User: How does this nanobody sit on its target, a DUF3127 domain-containing protein from Weeksellaceae?

Target: MAKPLSFYGQINYTQLKKALRSGYVKAQRIQTKNGEEIVFDINVWVHEEADQYNNNAAIQCTLTKEAFEANVKNDYYIGNLRYKVPKVTEASQEDINNVFANDDDDDLPF

Starting nanobody: QVQLQESGGGLVQAGGSLRLSCTTSGFTFSNTVISWFRQAPGEEREFVGAIIELTDYTDYADSVKGRFTISRDNAKNTFYLQMNSLKTEDTAVYYCAKASVGGRRRPAKDMDYWGQGTQVTVSS

In silico complex, binder last:
């Protein structure tokens, strides 16, 4: 199986609260086996190239159908993401050398 | 079909309190906004406040801020306007309303659904 694409980044909780408090963002209460939970809809916009802050994607809340059809401006961006470069080539090189060294995990952003 | 119905109006002396209710039906909650308006005789409908159901976030007109509180029932289809420290200038017909577009503070002309109204009379 090919390796999955991996992104990392942050949700700006301040901007999320503002978005949810606008009354235009698509969100709802749902009932699950864990009780009542709140979900909200997002779009992820992946850029062809990183922006000036080295971000590869943006996270935007989705408007309700009614707000979208009324042409409410969707400025509800709540986070940015960066593409995580896989380390498969380094592991393959270590296999070629037949050396079992423990690489530390400190290089992973999370 | 979206329906809104107010209740709880009446006569109260200045400085008193009154709680209005707005019972809603005919829509699925999806970050729903319920607004309260009032209309004094000879005046246009005036925004009083609104609640965003999902977050319980509330917004109020300056004239009522600190005196009025909007809340909702945990069962989800009833909204309340608690009016404290009432003044004679609060005398009006009170309406709950909903705009299909949503939005925390929109003018009366943008509302698509209105209740029938409930009279609040504040005597001196």
């Amino acid at each position: 199986m090919a390796k999955p694409l991996s992104f990392y980044g942050q949700i700006n909780y301040t901007q999320l609260k503002k978005a949810l408090r606008s009354g235009y963002v698509k969100a709802q209460r749902i009932q699950t086996k864990n009780g009542e939970e709140i979900v909200f809809d997002i779009n992820v916009w992946v850029h062809e190239e990183a922006d000036q802050y080295n971000n590869n994607a943006a996270i935007q809340c989705t408007l309700t159908k009614e707000a979208f059809e009324a042409n409410v401006k969707n400025d509800y961006y709540i986070g940015n993401l960066r593409y995580k470069v896989p380390k498969v080539t380094e592991a393959s090189q270590e296999d070629i050398n037949n050396v079992f060294a423990n690489d530390d995990d400190d290089d992973l952003p999370f | 079909q979206v329906q809104l119905q107010e209740s709880g109006g009446g006569l109260v002396q200045a400085g008193g309190s009154l709680r209005l209710s707005c019972t809603t039906s005919g829509f699925t909650f999806s970050n729903t906004v319920i607004s309260w308006f009032r209309q004094a005789p000879g005046e246009e409908r005036e925004f009083v406040g609104a609640i965003i159901e999902l977050t319980d976030y509330t917004d109020y007109a300056d004239s009522v801020k600190g005196r009025f509180t909007i809340s909702r029932d945990n069962a989800k289809n009833t909204f309340y306007l608690q009016m404290n420290s009432l003044k004679t200038e609060d005398t009006a017909v009170y309406y709950c309303a909903k705009a299909s577009v949503g939005g925390r503070r929109r003018p009366a002309k943008d509302m698509d659904y209105w209740g029938q109204g409930t009279q609040v009379t504040v005597s001196s």

Model: Every structure and outcome here comes from computation, not from an assay. Numbering is sequential along each chain, with no antibody scheme.

In CDR1, S30 and N31 hydrogen-bond to the target backbone at A27, and N31 also at V25. In CDR2, I52 and Y57 rest against target R21, E53 forms a salt bridge with target R29, and L54 lies on the target's strand residues A27, Q28, R29 and I38. In CDR3, V101 meets target A70, while G103, R104 and R106 hydrogen-bond along the target from R21 to Y24.

User: Is the L54E, V101N mutant predicted to weaken or strengthen the association?

Model: It is predicted to weaken it greatly. L54 covered the target's strands and V101 touched target A70, but the mutant has no reliable pose to compare. Both mutations make a hydrophobic contact polar, and either could be responsible.

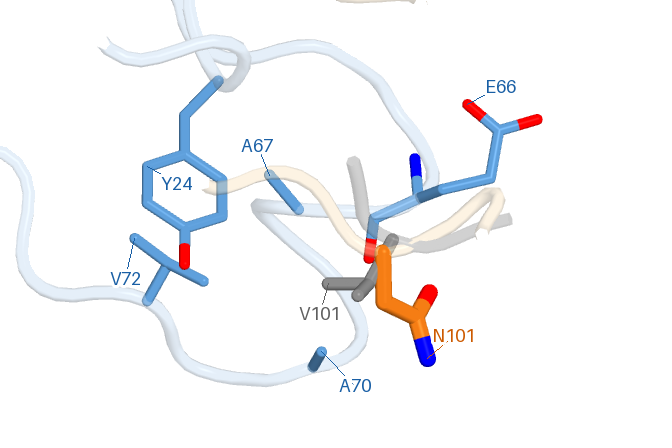
V101N laid onto the earlier pose, with the old side chain gray, the new one orange, and target residues including Y24, A67 and A70 blue. In every panel, a dashed line is a polar contact in that particular model; the text follows the consensus of the predictions, so the two can differ.

User: Is modelled binding worse or better with S100A and R104Y?

Model: Worse. S100 only grazed target E66, whereas R104 hydrogen-bonded to the target backbone at R21 and S22. Losing the arginine may matter more, but the mutant's placement is uncertain and neither mutation is isolated.

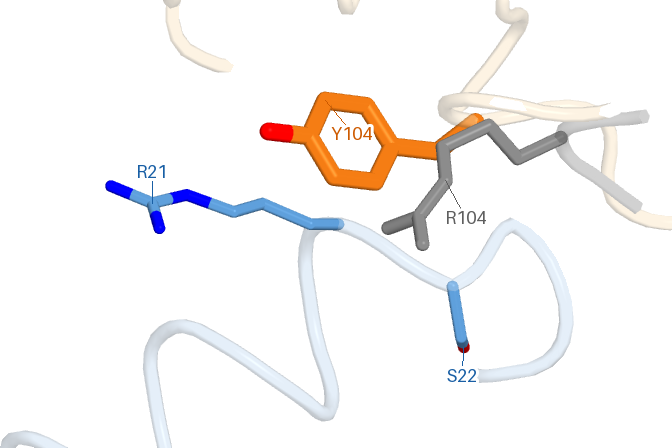
R104Y beside target R21 and S22.

User: Describe the change in predicted affinity from G103L.

Model: Predicted affinity falls sharply. G103 made a backbone-to-backbone hydrogen bond with target G23, and with leucine no dependable pose emerges. That close approach probably relies on glycine's small size or flexibility.

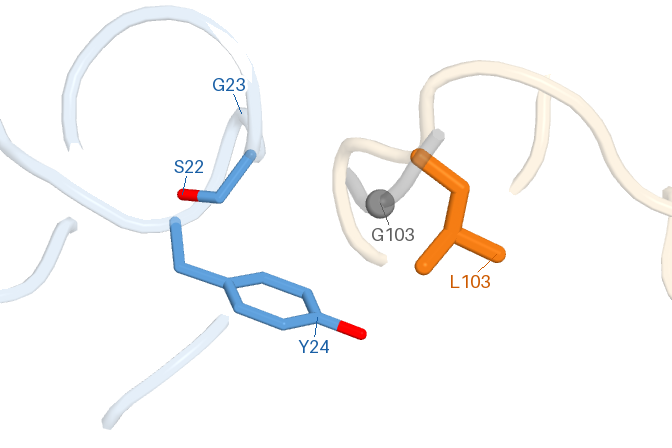
G103L with target S22, G23 and Y24.

User: Do I52V and T55V make the nanobody a less effective binder in the predictions?

Model: No, more effective, and this becomes the best design so far. I52 packed against target R21, while V52 only brushes L20, R21 and G23. Position 55 goes from grazing target L20 and R21 to packing against both. Replacing threonine's hydroxyl with a methyl plausibly suits the leucine and the arginine's hydrocarbon stem, though the gain belongs to the pair.

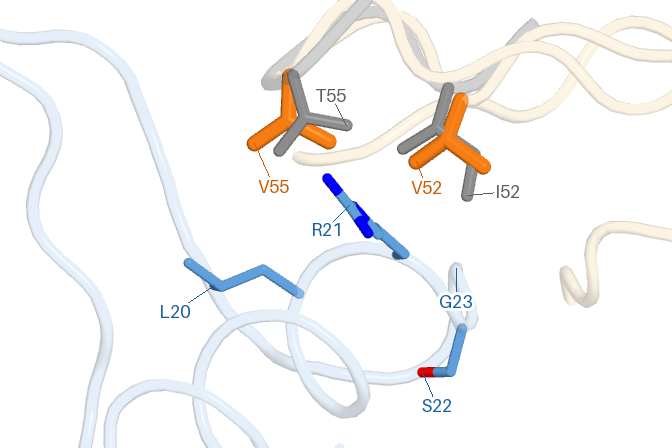
I52V and T55V with target L20 through G23.

User: Is adding S30G and S100T expected to weaken or strengthen the association?

Model: Neither, so they are not kept. G30 loses the hydrogen bond to target A27, while T100 sits more closely against target E66. The salt bridge to target R29 passes from binder E53 to D56. Gains and losses may cancel.

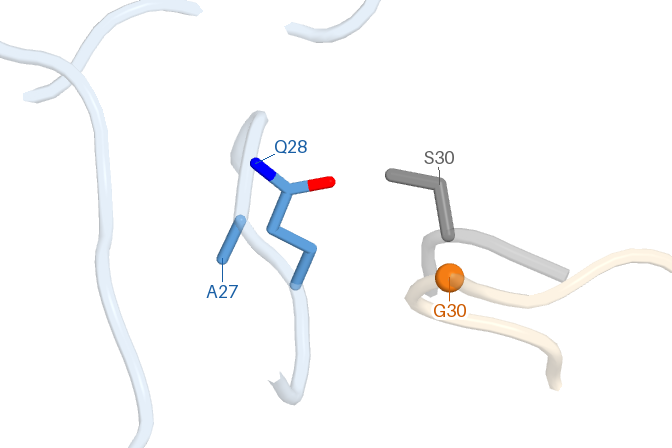
S30G near target A27 and Q28.

User: Is predicted binding worse or better with E53D and G102K?

Model: Worse. D53 retains both bonds to target R29, and K102 merely skims target G23, as glycine did. Binder R104 and R106 lose hydrogen bonds to target S22 and Y24, so despite some new packing, a disturbed CDR3 may be the cost.

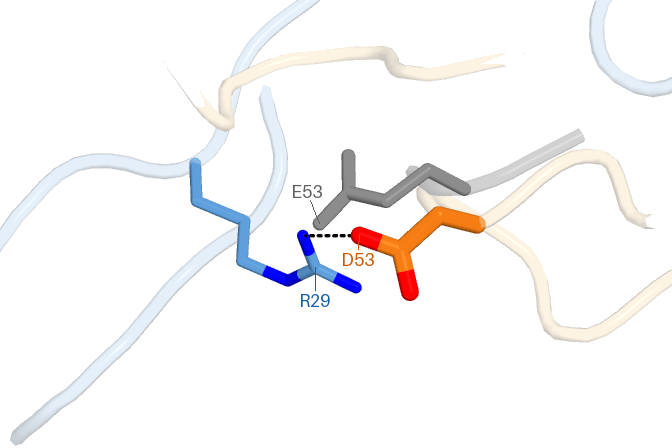
E53D with target R29.

User: What happens to predicted affinity with Y57W?

Model: It falls. Tyrosine and tryptophan both lie against target R21, so the contacts do not explain the drop.

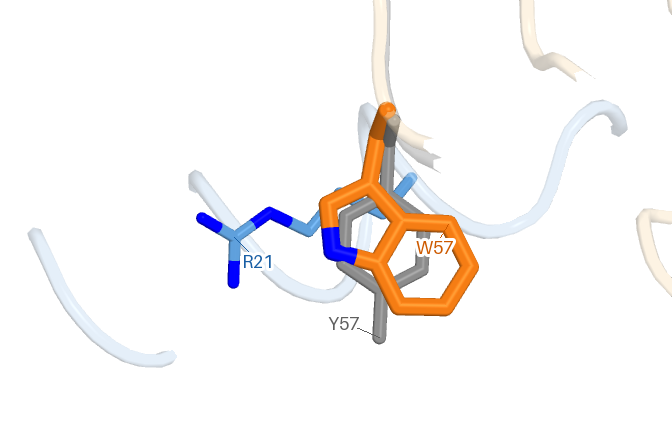
Y57W beside target R21.

User: Does V101L render the modelled binder less effective?

Model: Yes, less effective. Valine contacted A67 and A70 on a target helix; leucine keeps A67 but trades A70 for the target's loop residue Y24. Compact valine may fit that helix better.

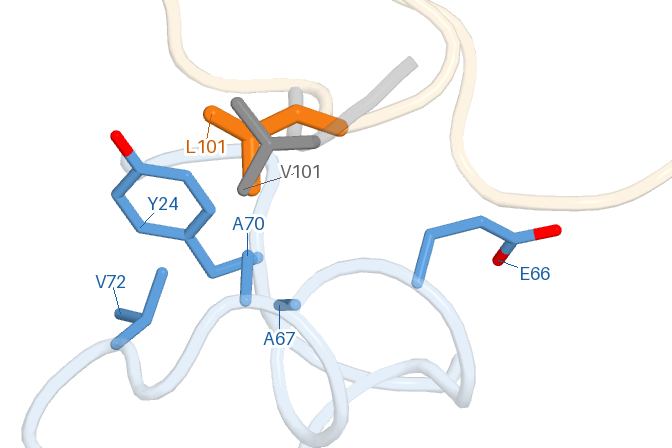
V101L among target Y24, A67 and A70.

User: Does S30F weaken or strengthen the predicted association?

Model: It weakens it. The hydrogen bond to target A27 gives way to glancing contact with A27 and Q28. The glycine mutant also lost that bond without a net penalty, so bulk may be the problem, although S100T could have compensated there.

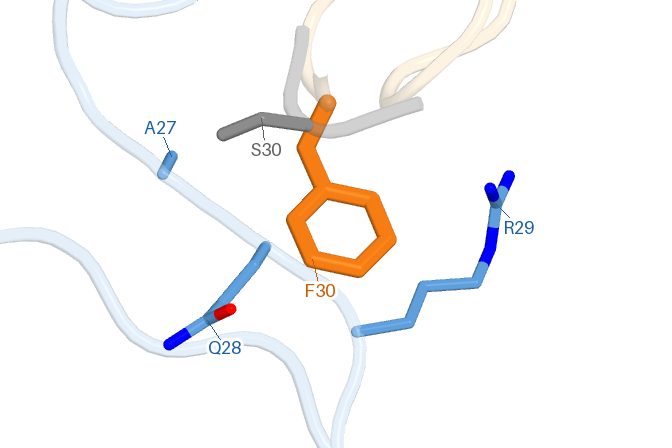
S30F near target A27, Q28 and R29.

User: Is computed binding worse or better with V52D and E53Y?

Model: Far worse. V52 lay lightly against target L20, R21 and G23, and E53 paired with target R29; the mutant cannot be placed with confidence. Partly burying a charge at 52 may be costly, but the tyrosine could contribute too.

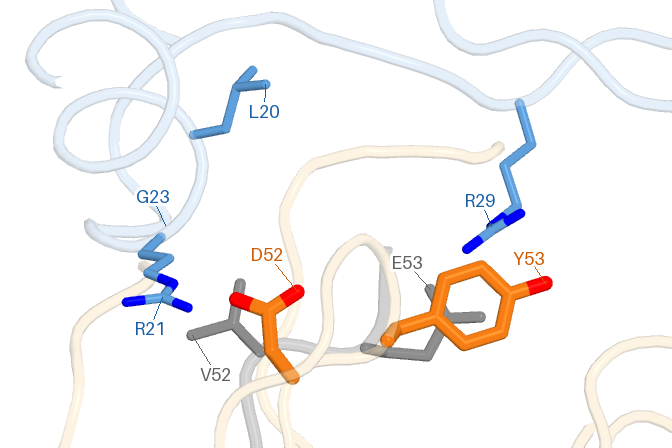
V52D and E53Y with target L20, R21, G23 and R29.

User: Describe how predicted affinity responds to L54D and S100A.

Model: It drops steeply, leaving no trustworthy pose. S100 hardly reached target E66, whereas L54 packed broadly on the target's strands. A carboxylate probably suits that patch poorly, though S100A is never tested alone.

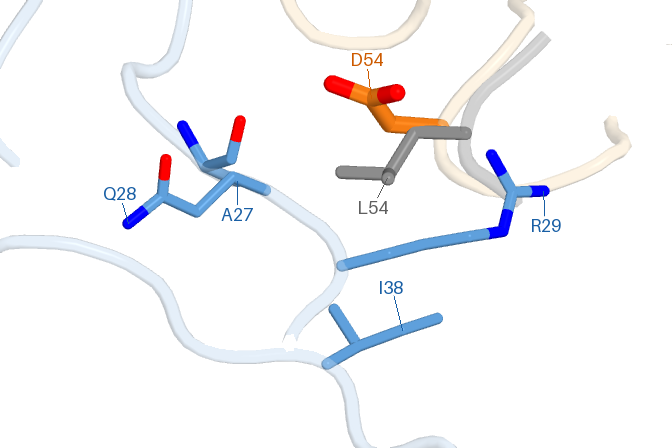
L54D laid onto the earlier pose, with target A27, Q28, R29 and I38.

User: Is R106I expected to make the binder less effective?

Model: No, about equally effective, and R106 stays. Its hydrogen bond to target Y24 becomes a faint touch with isoleucine, and binder R104 loses its backbone bond to target S22. Both bonds appear dispensable.

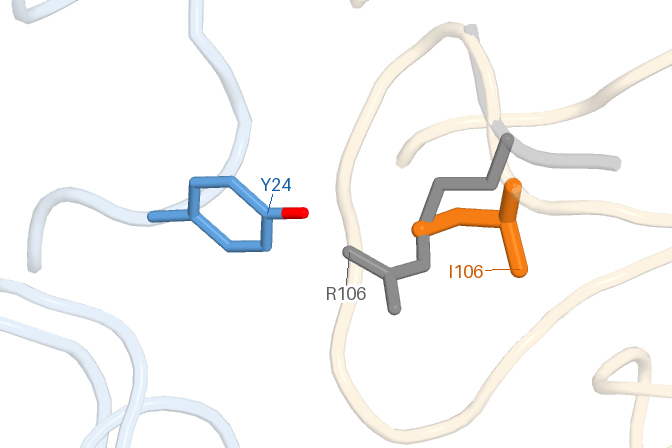
R106I beside target Y24.

User: Does L54S weaken or strengthen the modelled association?

Model: It weakens it severely. Leucine covered target A27, Q28, R29 and I38, and with serine no convincing pose remains. This mutation stands alone and adds no charge, suggesting that position 54 needs hydrophobic surface.

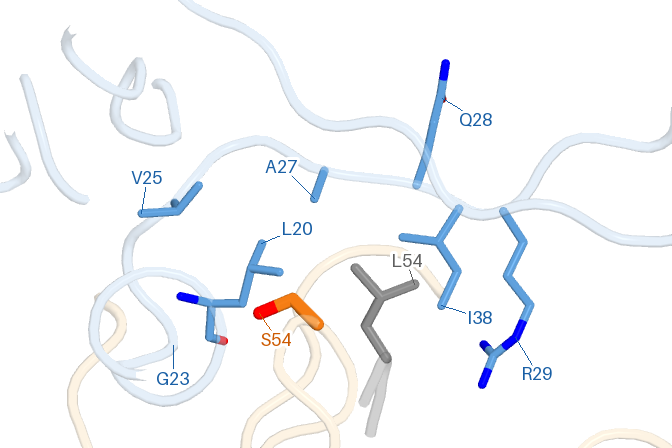
L54S laid onto the earlier pose, near target A27, Q28, R29 and I38.

User: Is predicted binding worse or better with V52N?

Model: Much worse. Asparagine grazes target L20 and R21 much as valine did, but binder E53 loses its salt bridge, and CDR3 loses hydrogen bonds to target S22 and Y24. New contacts from binder N31 and V101 do not make up for it. A nonpolar residue at 52 may help seat the surrounding loops.

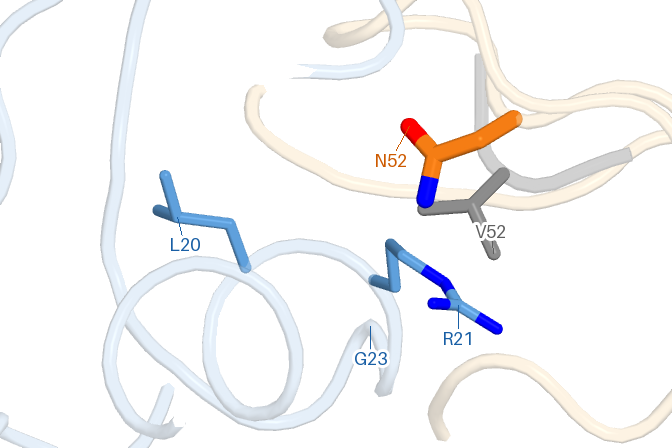
V52N with target L20, R21 and G23.

User: How does predicted affinity change with L54V?

Model: It rises, and L54V joins I52V and T55V in the best design so far. Valine gives up packing on target R29 and I38 but keeps A27, Q28 and its backbone hydrogen bond to R29. Binder F29 and V33 now reach target E66 and G23, respectively, and binder D56 forms a salt bridge with target R29. A shorter side chain that is still hydrophobic may let the nanobody settle closer.

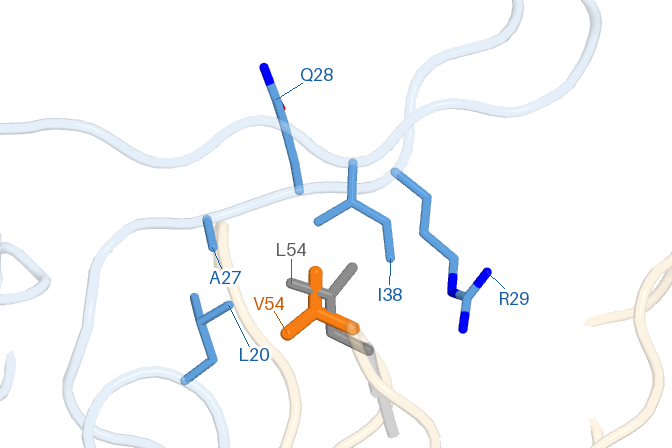
L54V among target A27, Q28, R29 and I38.

User: Do V101I and G102R leave that design less effective at binding, as predicted?

Model: Yes, predicted binding is weaker. Position 101 keeps target A70 and exchanges A67 for Y24 and V72. Where G102 skimmed target G23 and Y24, arginine hydrogen-bonds to target T64 and pairs with E66. However, binder F29 and V33 lose their packing, so the added bulk may shift the fit.

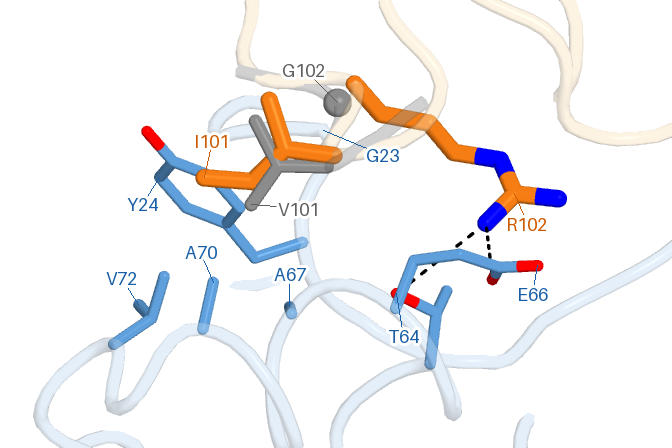
V101I and G102R with target Y24, T64, E66, A70 and V72.

User: Is E53N predicted to weaken or strengthen the association?

Model: Neither, and it is not kept. In the best design so far, E53 bonds to target R29 only through its own backbone. N53 scarcely touches that arginine, and binder D56 loses its salt bridge too, suggesting these polar links add little on balance.

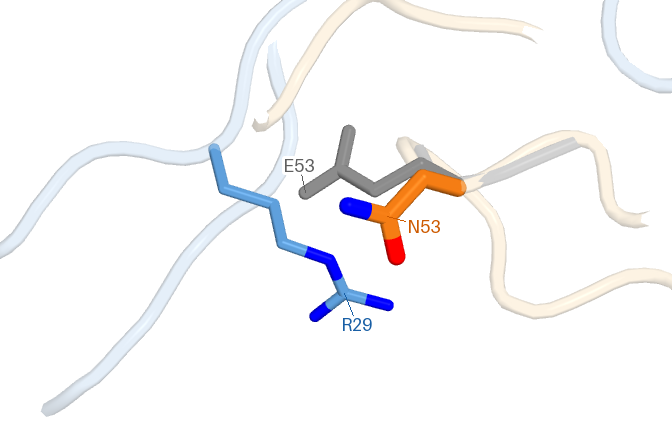
E53N beside target R29.

User: Is modelled binding worse or better with Y57D and G103H?

Model: Worse. D57 still packs against target R21 and adds a salt bridge, but H103 loses glycine's backbone bond to target G23 and only brushes S22 and Y24. Given G103L, the histidine is the likelier cause, though D57 may share the blame.

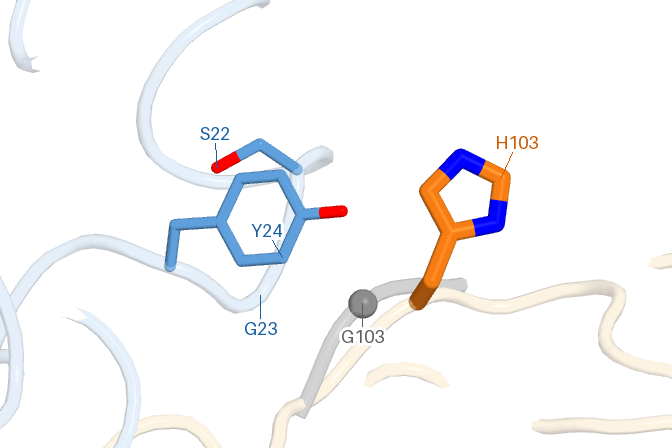
G103H with target S22, G23 and Y24.

User: Describe the change in predicted affinity from S100I and R105Y.

Model: Predicted affinity rises, and both are kept. I100 packs against target E66, which serine only grazed, and Y105 lightly touches target S22, where arginine had no steady contact. Binder V101 leaves target A70 and gains Y24 and E66, while binder R104 trades its bond to target S22 for packing on Y24. Better CDR3 packing may explain the gain, but neither mutation is isolated.

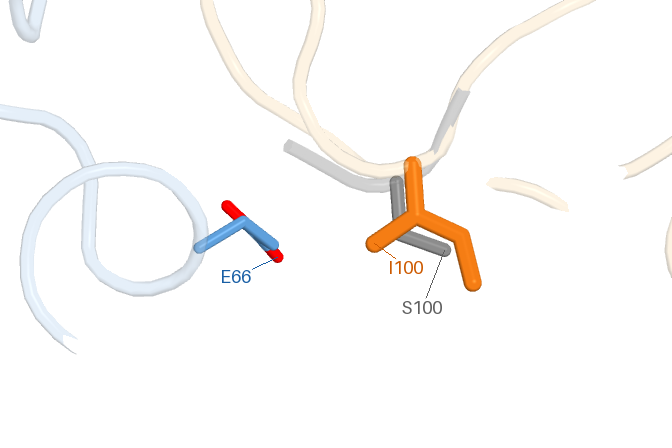
S100I beside target E66.

User: Which design is best overall?

Model: The one carrying I52V, L54V, T55V, S100I and R105Y. It is predicted to bind far better than the start, with a confidently modelled interface.

Its sequence: QVQLQESGGGLVQAGGSLRLSCTTSGFTFSNTVISWFRQAPGEEREFVGAIVEVVDYTDYADSVKGRFTISRDNAKNTFYLQMNSLKTEDTAVYYCAKAIVGGRYRPAKDMDYWGQGTQVTVSS

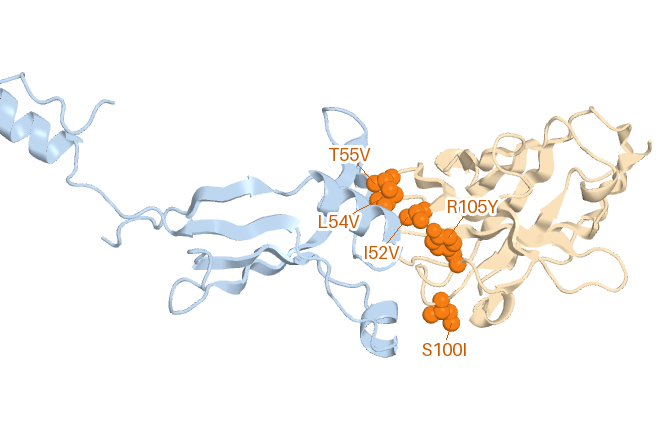
The whole final complex, with the target pale blue, the binder pale orange, and side chains that differ from the start as orange spheres.

User: What does this target want from a binder?

Model: The predictions favor compact hydrophobic side chains in CDR2: V52 and V55 at the target's L20–R21 helix surface, and V54 on target A27 and Q28. Tyrosine at 57 suits target R21 better than tryptophan does. In CDR3, they favor I100 and V101 around target E66, A67 and Y24, with glycine at 103 for the backbone bond to target G23. The evidence for V55 and I100 comes only from paired mutations.

Around this core, binder N31 bonds to the target backbone, R104 rests on target Y24, and E53 and D56 pair with target R29, although added salt bridges do not reliably improve predicted binding.

The predictions argue most strongly against polar or charged residues at binder positions 52 and 54, and against replacing G103. They also disfavor a bulky ring at 30 and larger side chains at 101 and, less certainly, 102.